Reshaping a nanobody against an Rhs family protein

A tyrosine lay amid the lysines of a helical surface on the target, an Rhs family protein from Pseudomonadota, of which the sequence below may be a single domain. With a second tyrosine, a phenylalanine and a leucine, it formed a hydrophobic patch in otherwise polar surroundings. The binder was a nanobody of 118 residues. All structures and outcomes described here were predicted by computation, and none was measured.

Target sequence: MGLLGGLNLYQYAPNGLTWVDPWGLICKAPNGYKKGDVDIHGNLSPNANRALGHRNTRSDAFVQSHHPIQDAWAKRNITSYRRNAAPATLLQSSSGLPHANISQAQRARRSLNGGWNTTLKQEFNISYREMLDAGVPKAQAKKALNDSYKYFDSIRNANINNPFFDL

Starting nanobody: ELQLVESGGGLVQAGGSLTVSCAASGFTDDSFLSHWSRQAPGKERELVATIFMGDYTKYADTVKGRFTISRDNAKNTLYLQMNSLKPEDTAMYYCARVDLDRGFQEYWGQGTQVTVSG

Modelled complex:
């Protein structure tokens, strides 16, 4: 079952694993999603597919999509990169929770001199550590990065002469 | 100590089949990804087949439809089933494993020889 237009939740998920709308329904249509899921961003972002609490357009997001390989870094450094084809994972996004903590760590390292000059392999390693340090379960972090590897491997030929592409 | 040991190579007639295996020891987690590569005499090593988490697989065009990569996580063993073998499949076959917990470190075995005659 899919929700049209996303509905407001009464509070952050009672058990941390499940979001419930005001009528008590948990919707998981063919592309329905919840906290911890991994898919390409183009599947996670459409309103009909969004996890309960994934409200990019309206209010406090309790869950947001996170590209394990940062979108801004990939747009800068990787030829033929497409945001919507790249994998993302849904993370709790309130202050002090994984999405917020990872975003803060990314901002800190990007502000350093040369902070965007990392290679793709380095980004995989740093992202893994950032996700684990932020409390993302190891299985979720590995799946998100494995799917990311599959995506970047699929555009390897466009990056044969790219020094940032060392995967 | 981390080790990958290939086995199952040998001499086989063209059109025949062979399975090579790769036993992993010392690894505590399931692999991030694993692959088989091969190197024929005088040629560069080439990627043959890759298996990712969730058993998604990818093959070189030259072996697609004839070779199958698989794994048994309980035995920590990677397999390559090779069917409809051709003389040009003659090579040293190497397994490799990428371990994300160790900084995208790639580990390689010593190889097993496959020779296709006829």
């Amino acid at each position: 079952m899919g929700l049209l237009g996303g509905l407001n939740l009464y509070q952050y998920a009672p058990n941390g694993l499940t979001w419930v709308d005001p009528w008590g329904l948990i919707c998981k249509a063919p592309n329905g999603y919840k906290k911890g899921d991994v898919d390409i961003h183009g599947n996670l972002s459409p309103n009909a597919n969004r996890a309960l609490g994934h409200r990019n357009t309206r209010s406090d997001a309790f869950v947001q999509s996170h590209h394990p390989i940062q979108d801004a870094w990939a747009k800068r450094n990787i030829t033929s990169y497409r945001r919507n084809a790249a994998p993302a994972t849904l993370l709790q996004s309130s202050s002090g929770l994984p999405h917020a903590n990872i975003s803060q760590a990314q901002r800190a390292r990007r502000s350093l001199n040369g902070g965007w000059n990392t290679t793709l392999k380095q980004e995989f390693n740093i992202s893994y550590r950032e996700m684990l340090d932020a409390g993302v379960p190891k299985a979720q972090a590995k799946k998100a990065l494995n799917d990311s590897y599959k995506y970047f491997d699929s555009i390897r030929n466009a990056n044969i002469n790219n020094p940032f592409f060392d995967l | 100590e981390l080790q990958l040991v290939e086995s199952g190579g040998g001499l086989v007639q063209a059109g025949g089949s062979l399975t090579v295996s790769c036993a992993a020891s010392g690894f505590t987690d399931d692999s991030f990804l694993s692959h088989w590569s091969r190197q024929a005499p005088g040629k560069e090593r080439e990627l043959v087949a890759t298996i990712f988490m969730g058993d998604y697989t990818k093959y070189a065009d030259t072996v697609k439809g004839r070779f199958t990569i698989s794994r048994d996580n309980a035995k920590n063993t990677l397999y390559l089933q090779m069917n409809s073998l051709k003389p040009e499949d003659t090579a040293m076959y190497y397994c490799a494993r990428v371990d994300l917990d160790r900084g995208f470190q790639e580990y390689w075995g010593q190889g097993t020889q496959v020779t296709v005659s006829g």

Numbering runs sequentially along each chain and follows no antibody scheme. In the starting model, the target's Tyr149 was covered by the binder's Phe32 and Leu33 from CDR1, Phe52 from CDR2 and Phe104 from CDR3. The target's other tyrosine, Tyr128, met the binder's Leu100 and Asp101. Salt bridges ran from the binder's Asp29 to target Lys142, from Asp101 to target Lys138 and Lys142, and from Lys58 to target Asp153.

For predicted binding to the target, F52L was neutral. In CDR2, Phe52 had rested against the target's Asn146, Tyr149 and Lys150, and the smaller leucine no longer reached the lysine. Backbone hydrogen bonds from the binder's Phe32 and Met53 to target Asn146 also went, while its Tyr56 found a hydrogen bond to target Asp153. Gains and losses may have cancelled, and the starting design was retained.

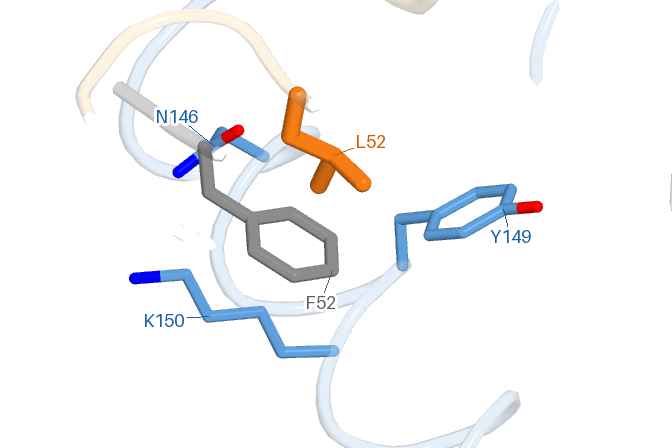
F52L beside target Asn146, Tyr149 and Lys150, with the old side chain in gray, the new one in orange and the target's residues in blue. These views use one predicted model apiece and draw its polar contacts as dashes; the description keeps to bonds found in a majority of the models.

When it came to Y56S, predicted binding got better. This CDR2 tyrosine had leaned on the target's Lys150, whereas serine made a hydrogen bond to it. A small hydroxyl group probably suited the charged end of the lysine better than a bulky ring did, even though the binder's Met53 lost its backbone hydrogen bond to target Asn146. Ser56 was carried forward.

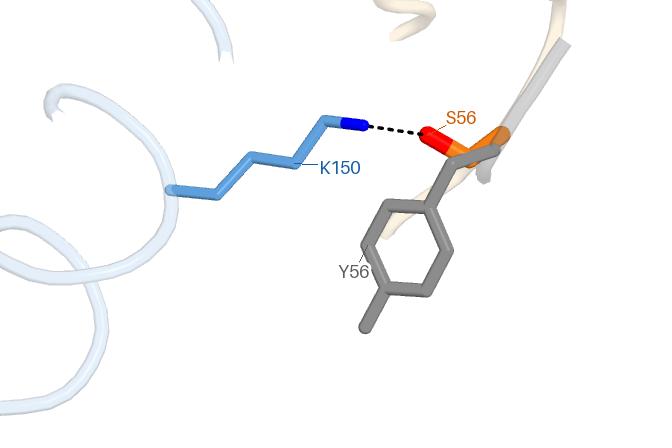
Y56S beside target Lys150.

The L100F variant's modelled binding underperformed the best design so far. Leu100 in CDR3 had touched the target's Tyr128 and Leu145, and phenylalanine kept the tyrosine but exchanged Leu145 for Lys142. Some packing was gained elsewhere, yet the neighbouring binder residue Asp101 lost its hydrogen bond to target Tyr128 and its salt bridges to Lys138 and Lys142. In this setting the ring seemed to cost more than it returned, and leucine stayed.

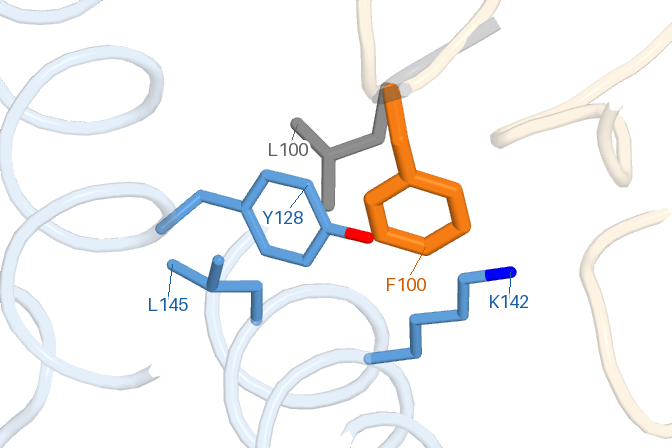
L100F with target Tyr128, Lys142 and Leu145.

For computed binding, D29W/F52Q/S56E/D101W was strongly detrimental. The binder's Asp29 had grazed target Lys138 and Lys142, Asp101 had formed salt bridges with both, Phe52 had covered Tyr149, and Ser56 had bonded to Lys150. The variant could not be placed reliably on the target, so its contacts were unknown. Replacing acids with tryptophans beside lysines was a plausible liability, but no single mutation could be blamed.

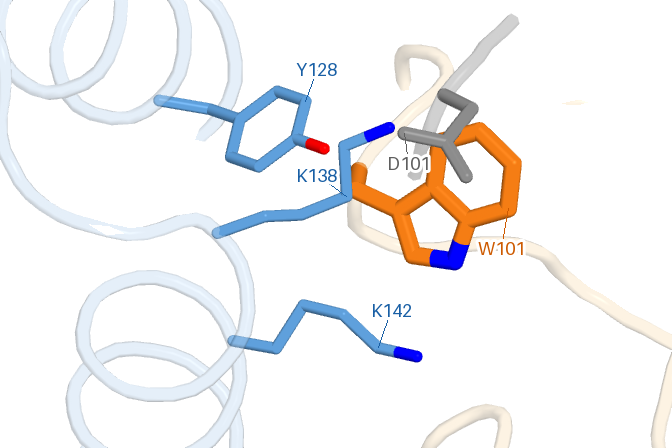
D101W with target Tyr128, Lys138 and Lys142.

With F32L, predicted binding got worse. Phe32 in CDR1 had spread across the target's Leu145, Asn146 and Tyr149 and made a backbone hydrogen bond to Asn146. Leucine kept only the packing against Asn146. The binder's Asp29 gained a salt bridge to target Lys138 and Met53 recovered its backbone hydrogen bond, but these apparently did not repay the lost hydrophobic cover in this background. The mutation was set aside.

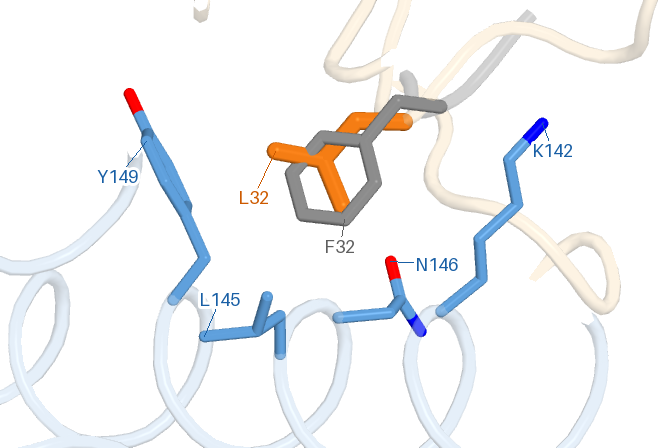
F32L with target Lys142, Leu145, Asn146 and Tyr149.

The D101E variant's expected binding paralleled that of the best design so far. Glutamate preserved the aspartate's hydrogen bond to target Tyr128 and its salt bridges to Lys138 and Lys142, and its longer chain also lay against those residues. The extra packing brought no evident benefit, which suggested that either acid could deliver the carboxylate from this CDR3 position. Asp101 remained.

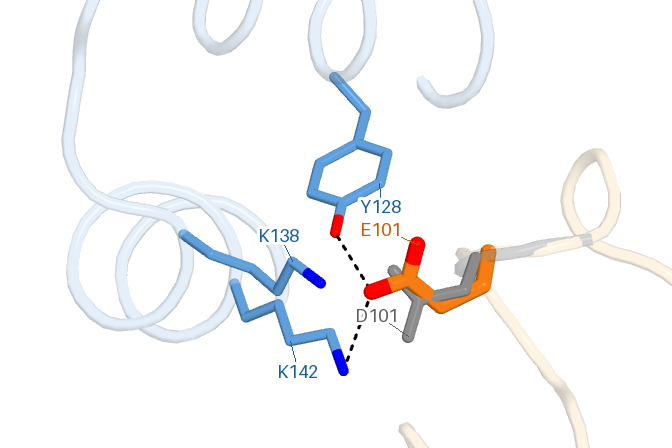
D101E with target Tyr128, Lys138 and Lys142.

For predicted binding, F32L/L100F/G103A/Q105E was beneficial, and all four mutations were carried forward. Leu32 gave up target Leu145 and the backbone hydrogen bond, but this time it reached Tyr149 as well as Asn146. Phe100 again traded target Leu145 for Lys142 while staying on Tyr128. Further along CDR3, Ala103 only brushed the target, much as glycine had, and Glu105 formed a salt bridge with target Lys121 where glutamine had made no lasting contact. The binder's Phe104 shifted from target Lys121 and Tyr149 to Asn125 and Tyr128, and Asp101 lost its bridge to target Lys138.

Two mutations that had each been unfavorable alone were thus part of a favorable set. The new salt bridge may have paid for them, or a smaller residue at 32 may have complemented a larger one at 100. This variant could not separate those explanations.

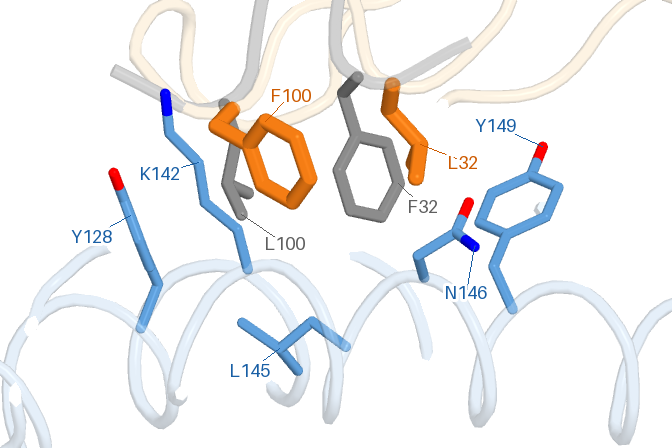
L100F and F32L with target Tyr128, Lys142, Leu145, Asn146 and Tyr149.

When it came to D55G, modelled binding improved. Neither aspartate nor glycine at this CDR2 position made a persistent contact with the target, so the contacts did not explain the gain. Glycine can adopt backbone angles that strain other residues and might have eased the loop, but that was conjecture. Gly55 joined the best design so far.

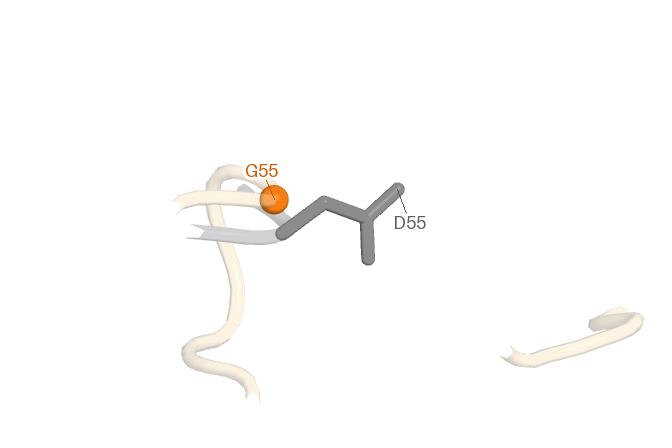
D55G, with no target residue near enough to be drawn.

The F100D variant's predicted binding fell far short of the best design so far. Phe100 had lain against the target's Tyr128 and Lys142, and with aspartate there the nanobody had no dependable placement. An acid might look attractive next to a lysine, but the tyrosine ring and the lysine's methylene chain both offer nonpolar surface. This single mutation suggested that position 100 needed hydrophobic bulk.

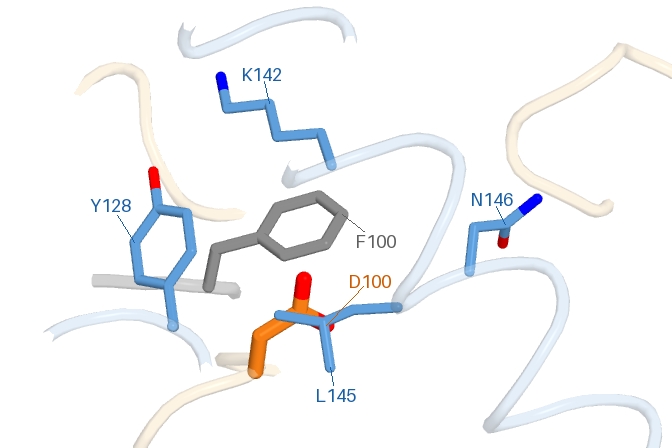
F100D, laid onto the earlier design's pose, with target Tyr128, Lys142, Leu145 and Asn146.

For expected binding, L32Q/S56W/D101F/A103Q was severely detrimental. Beforehand, the binder's Leu32 had rested on target Tyr149 and Ser56 had bonded to Lys150, while Asp101 and Ala103 had only skimmed the surface. No trustworthy complex emerged afterwards. A polar amide facing the tyrosine and an indole in place of the small hydroxyl were both reasonable suspects, though their effects could not be told apart from the rest.

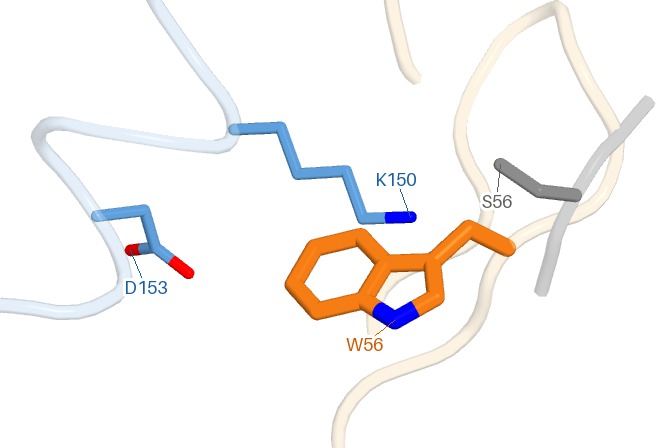
S56W with target Lys150 and Asp153.

With S56Y/F100S/A103G/E105R, computed binding got much worse. The set removed the serine that had bonded to target Lys150, the ring that had covered Tyr128 and Lys142, and the alanine's light touch near Asn125. It also put a positive charge where the binder's Glu105 had paired with target Lys121. The model settled on no clear binding mode, so lost packing and charge repulsion remained inferences.

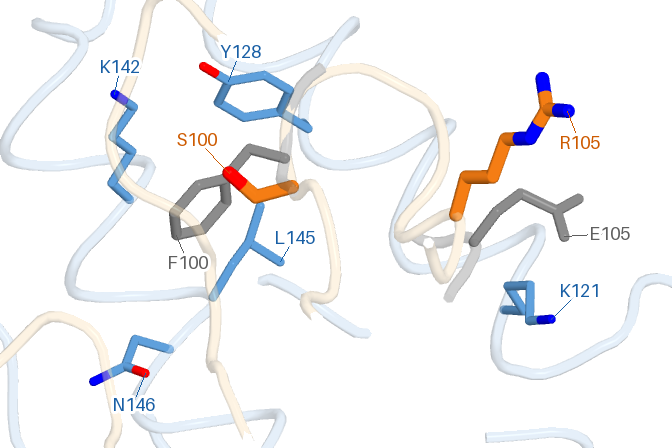
F100S and E105R, laid onto the earlier design's pose, with target Lys121, Tyr128, Lys142, Leu145 and Asn146.

The D29M/S56Q/F100W/A103Y variant underperformed the best design so far in predicted binding by a wide margin. Methionine could not replace the salt bridge from the binder's Asp29 to target Lys142, and glutamine lengthened the side chain that had bonded to Lys150. In CDR3, larger aromatics replaced Phe100 on target Tyr128 and Ala103 near Asn125. Crowding may have contributed, but the variant's position was too uncertain to show it.

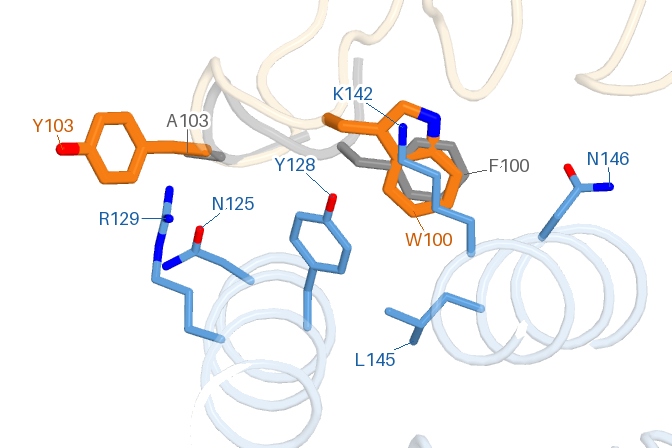
F100W and A103Y with target Asn125, Tyr128, Arg129, Lys142, Leu145 and Asn146.

For modelled binding, D30Q/M53Q/S56D/D101W was highly detrimental. The binder's Asp30 and Asp101 had made only glancing contact with target Lys142 and Tyr128 respectively, whereas Met53 had lain along Lys142 and Asn146 and Ser56 had bonded to Lys150. Again no reliable arrangement was found. Losing the methionine's nonpolar packing may have mattered, and offering an acid to the target's Lys150 did not rescue the set.

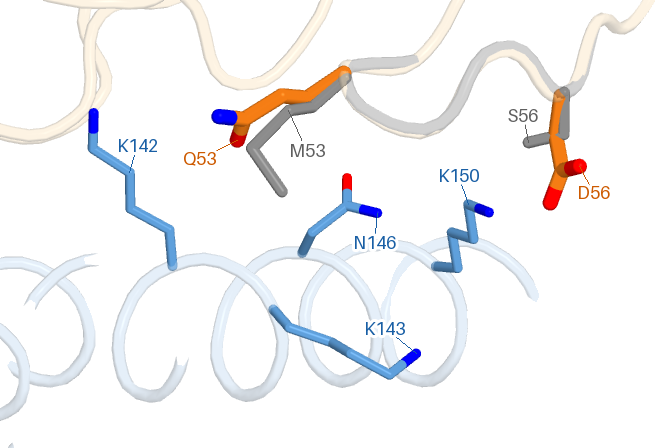
M53Q and S56D, laid onto the earlier design's pose, with target Lys142, Lys143, Asn146 and Lys150.

When it came to M53L/S56Y/F100D/A103G, predicted binding dropped sharply. The binder lost the methionine on target Lys142 and Asn146, the serine on Lys150, the phenylalanine on Tyr128 and the alanine near Asn125, and no new contacts could be assigned with confidence. F100D had done comparable damage alone and could have sufficed here, so little was learned about the other mutations.

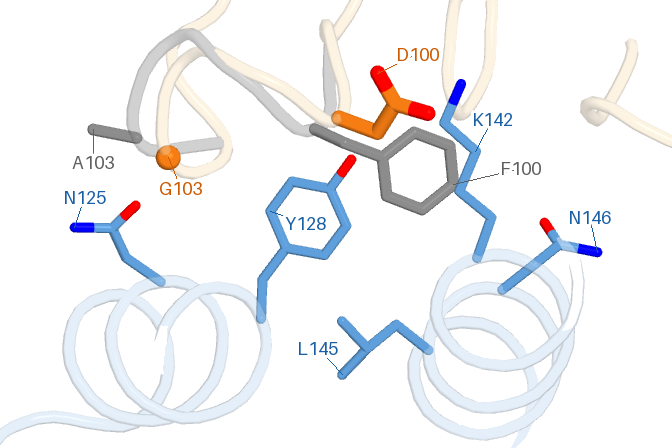
F100D and A103G, laid onto the earlier design's pose, with target Asn125, Tyr128, Lys142, Leu145 and Asn146.

The L32F/S56Y/F100L/A103G variant's computed binding trailed far behind the best design so far. These mutations restored starting residues, and familiar contacts returned. Phe32 extended from target Tyr149 to Leu145 and Asn146, Tyr56 leaned on Lys150 in place of the hydrogen bond, and Leu100 went back from Lys142 to Leu145. Gly103 made a backbone hydrogen bond to target Asn125, and Asp101 regained its links to Tyr128 and Lys138, although the binder's Phe104 left Tyr128. The interface looked well furnished, and its contacts did not readily explain so large a decline.

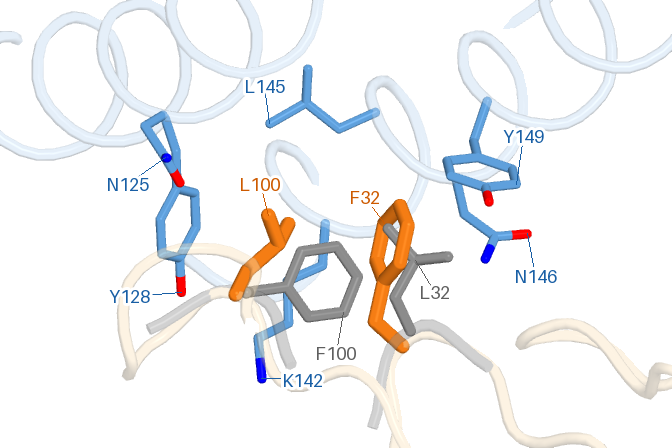
L32F and F100L with target Asn125, Tyr128, Lys142, Leu145, Asn146 and Tyr149.

For predicted binding, L32F alone was strongly detrimental. Leu32 had touched only the target's Tyr149, while phenylalanine also reached Phe124, Leu145 and Asn146, so lost packing was not the cause. Since phenylalanine had been the better residue here while the binder carried Leu100, the preference evidently depended on the background. Perhaps rings at both 32 and 100 competed for the same stretch of helix, which would also fit the result of L100F alone, although the other intervening mutations could have played a part.

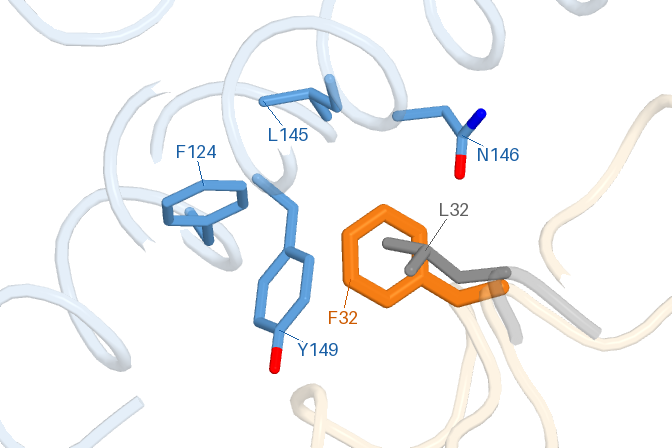
L32F with target Phe124, Leu145, Asn146 and Tyr149.

The best design overall was the one reached with D55G. It carried F32L/D55G/Y56S/L100F/G103A/Q105E, had a confidently modelled interface, and was predicted to bind far better than the starting nanobody.

Final nanobody: ELQLVESGGGLVQAGGSLTVSCAASGFTDDSLLSHWSRQAPGKERELVATIFMGGSTKYADTVKGRFTISRDNAKNTLYLQMNSLKPEDTAMYYCARVDFDRAFEEYWGQGTQVTVSG

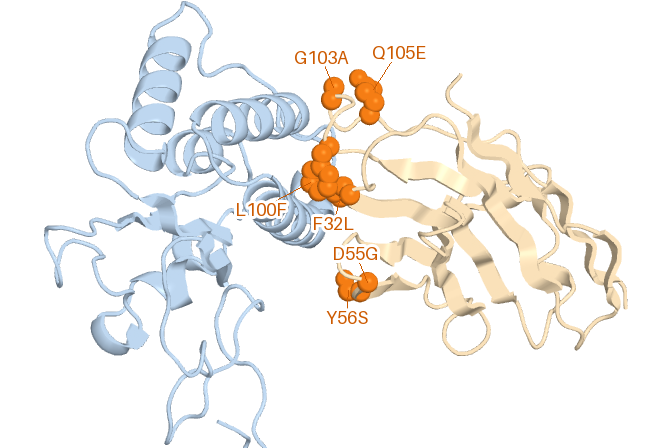
The whole final complex, with the target in pale blue, the binder in pale orange and the side chains that differ from the start as orange spheres.

Taken together, the predictions favored hydrophobic cover for both target tyrosines, with the binder's Leu32 and Leu33 on Tyr149 and its Phe100 and Phe104 on Tyr128. Phe52 and Met53 added packing along target Lys150 and Lys142. Around that core they favored complementary polar groups: acids at binder positions 29 and 105 for target Lys142 and Lys121, a lysine at 58 for Asp153, and a small serine at 56 for Lys150. Glycine was preferred at 55, away from direct contact, while leucine at 52 and glutamate at 101 were tolerated where tried.

The clearest things to avoid in the binder were aspartate at 100 and phenylalanine at 32 and 100 together. Sets of mutations that made the core polar or loaded its rim with large aromatics also fared poorly. Positions 32 and 100 were best judged together, and in the final background the predictions favored leucine at the first and phenylalanine at the second.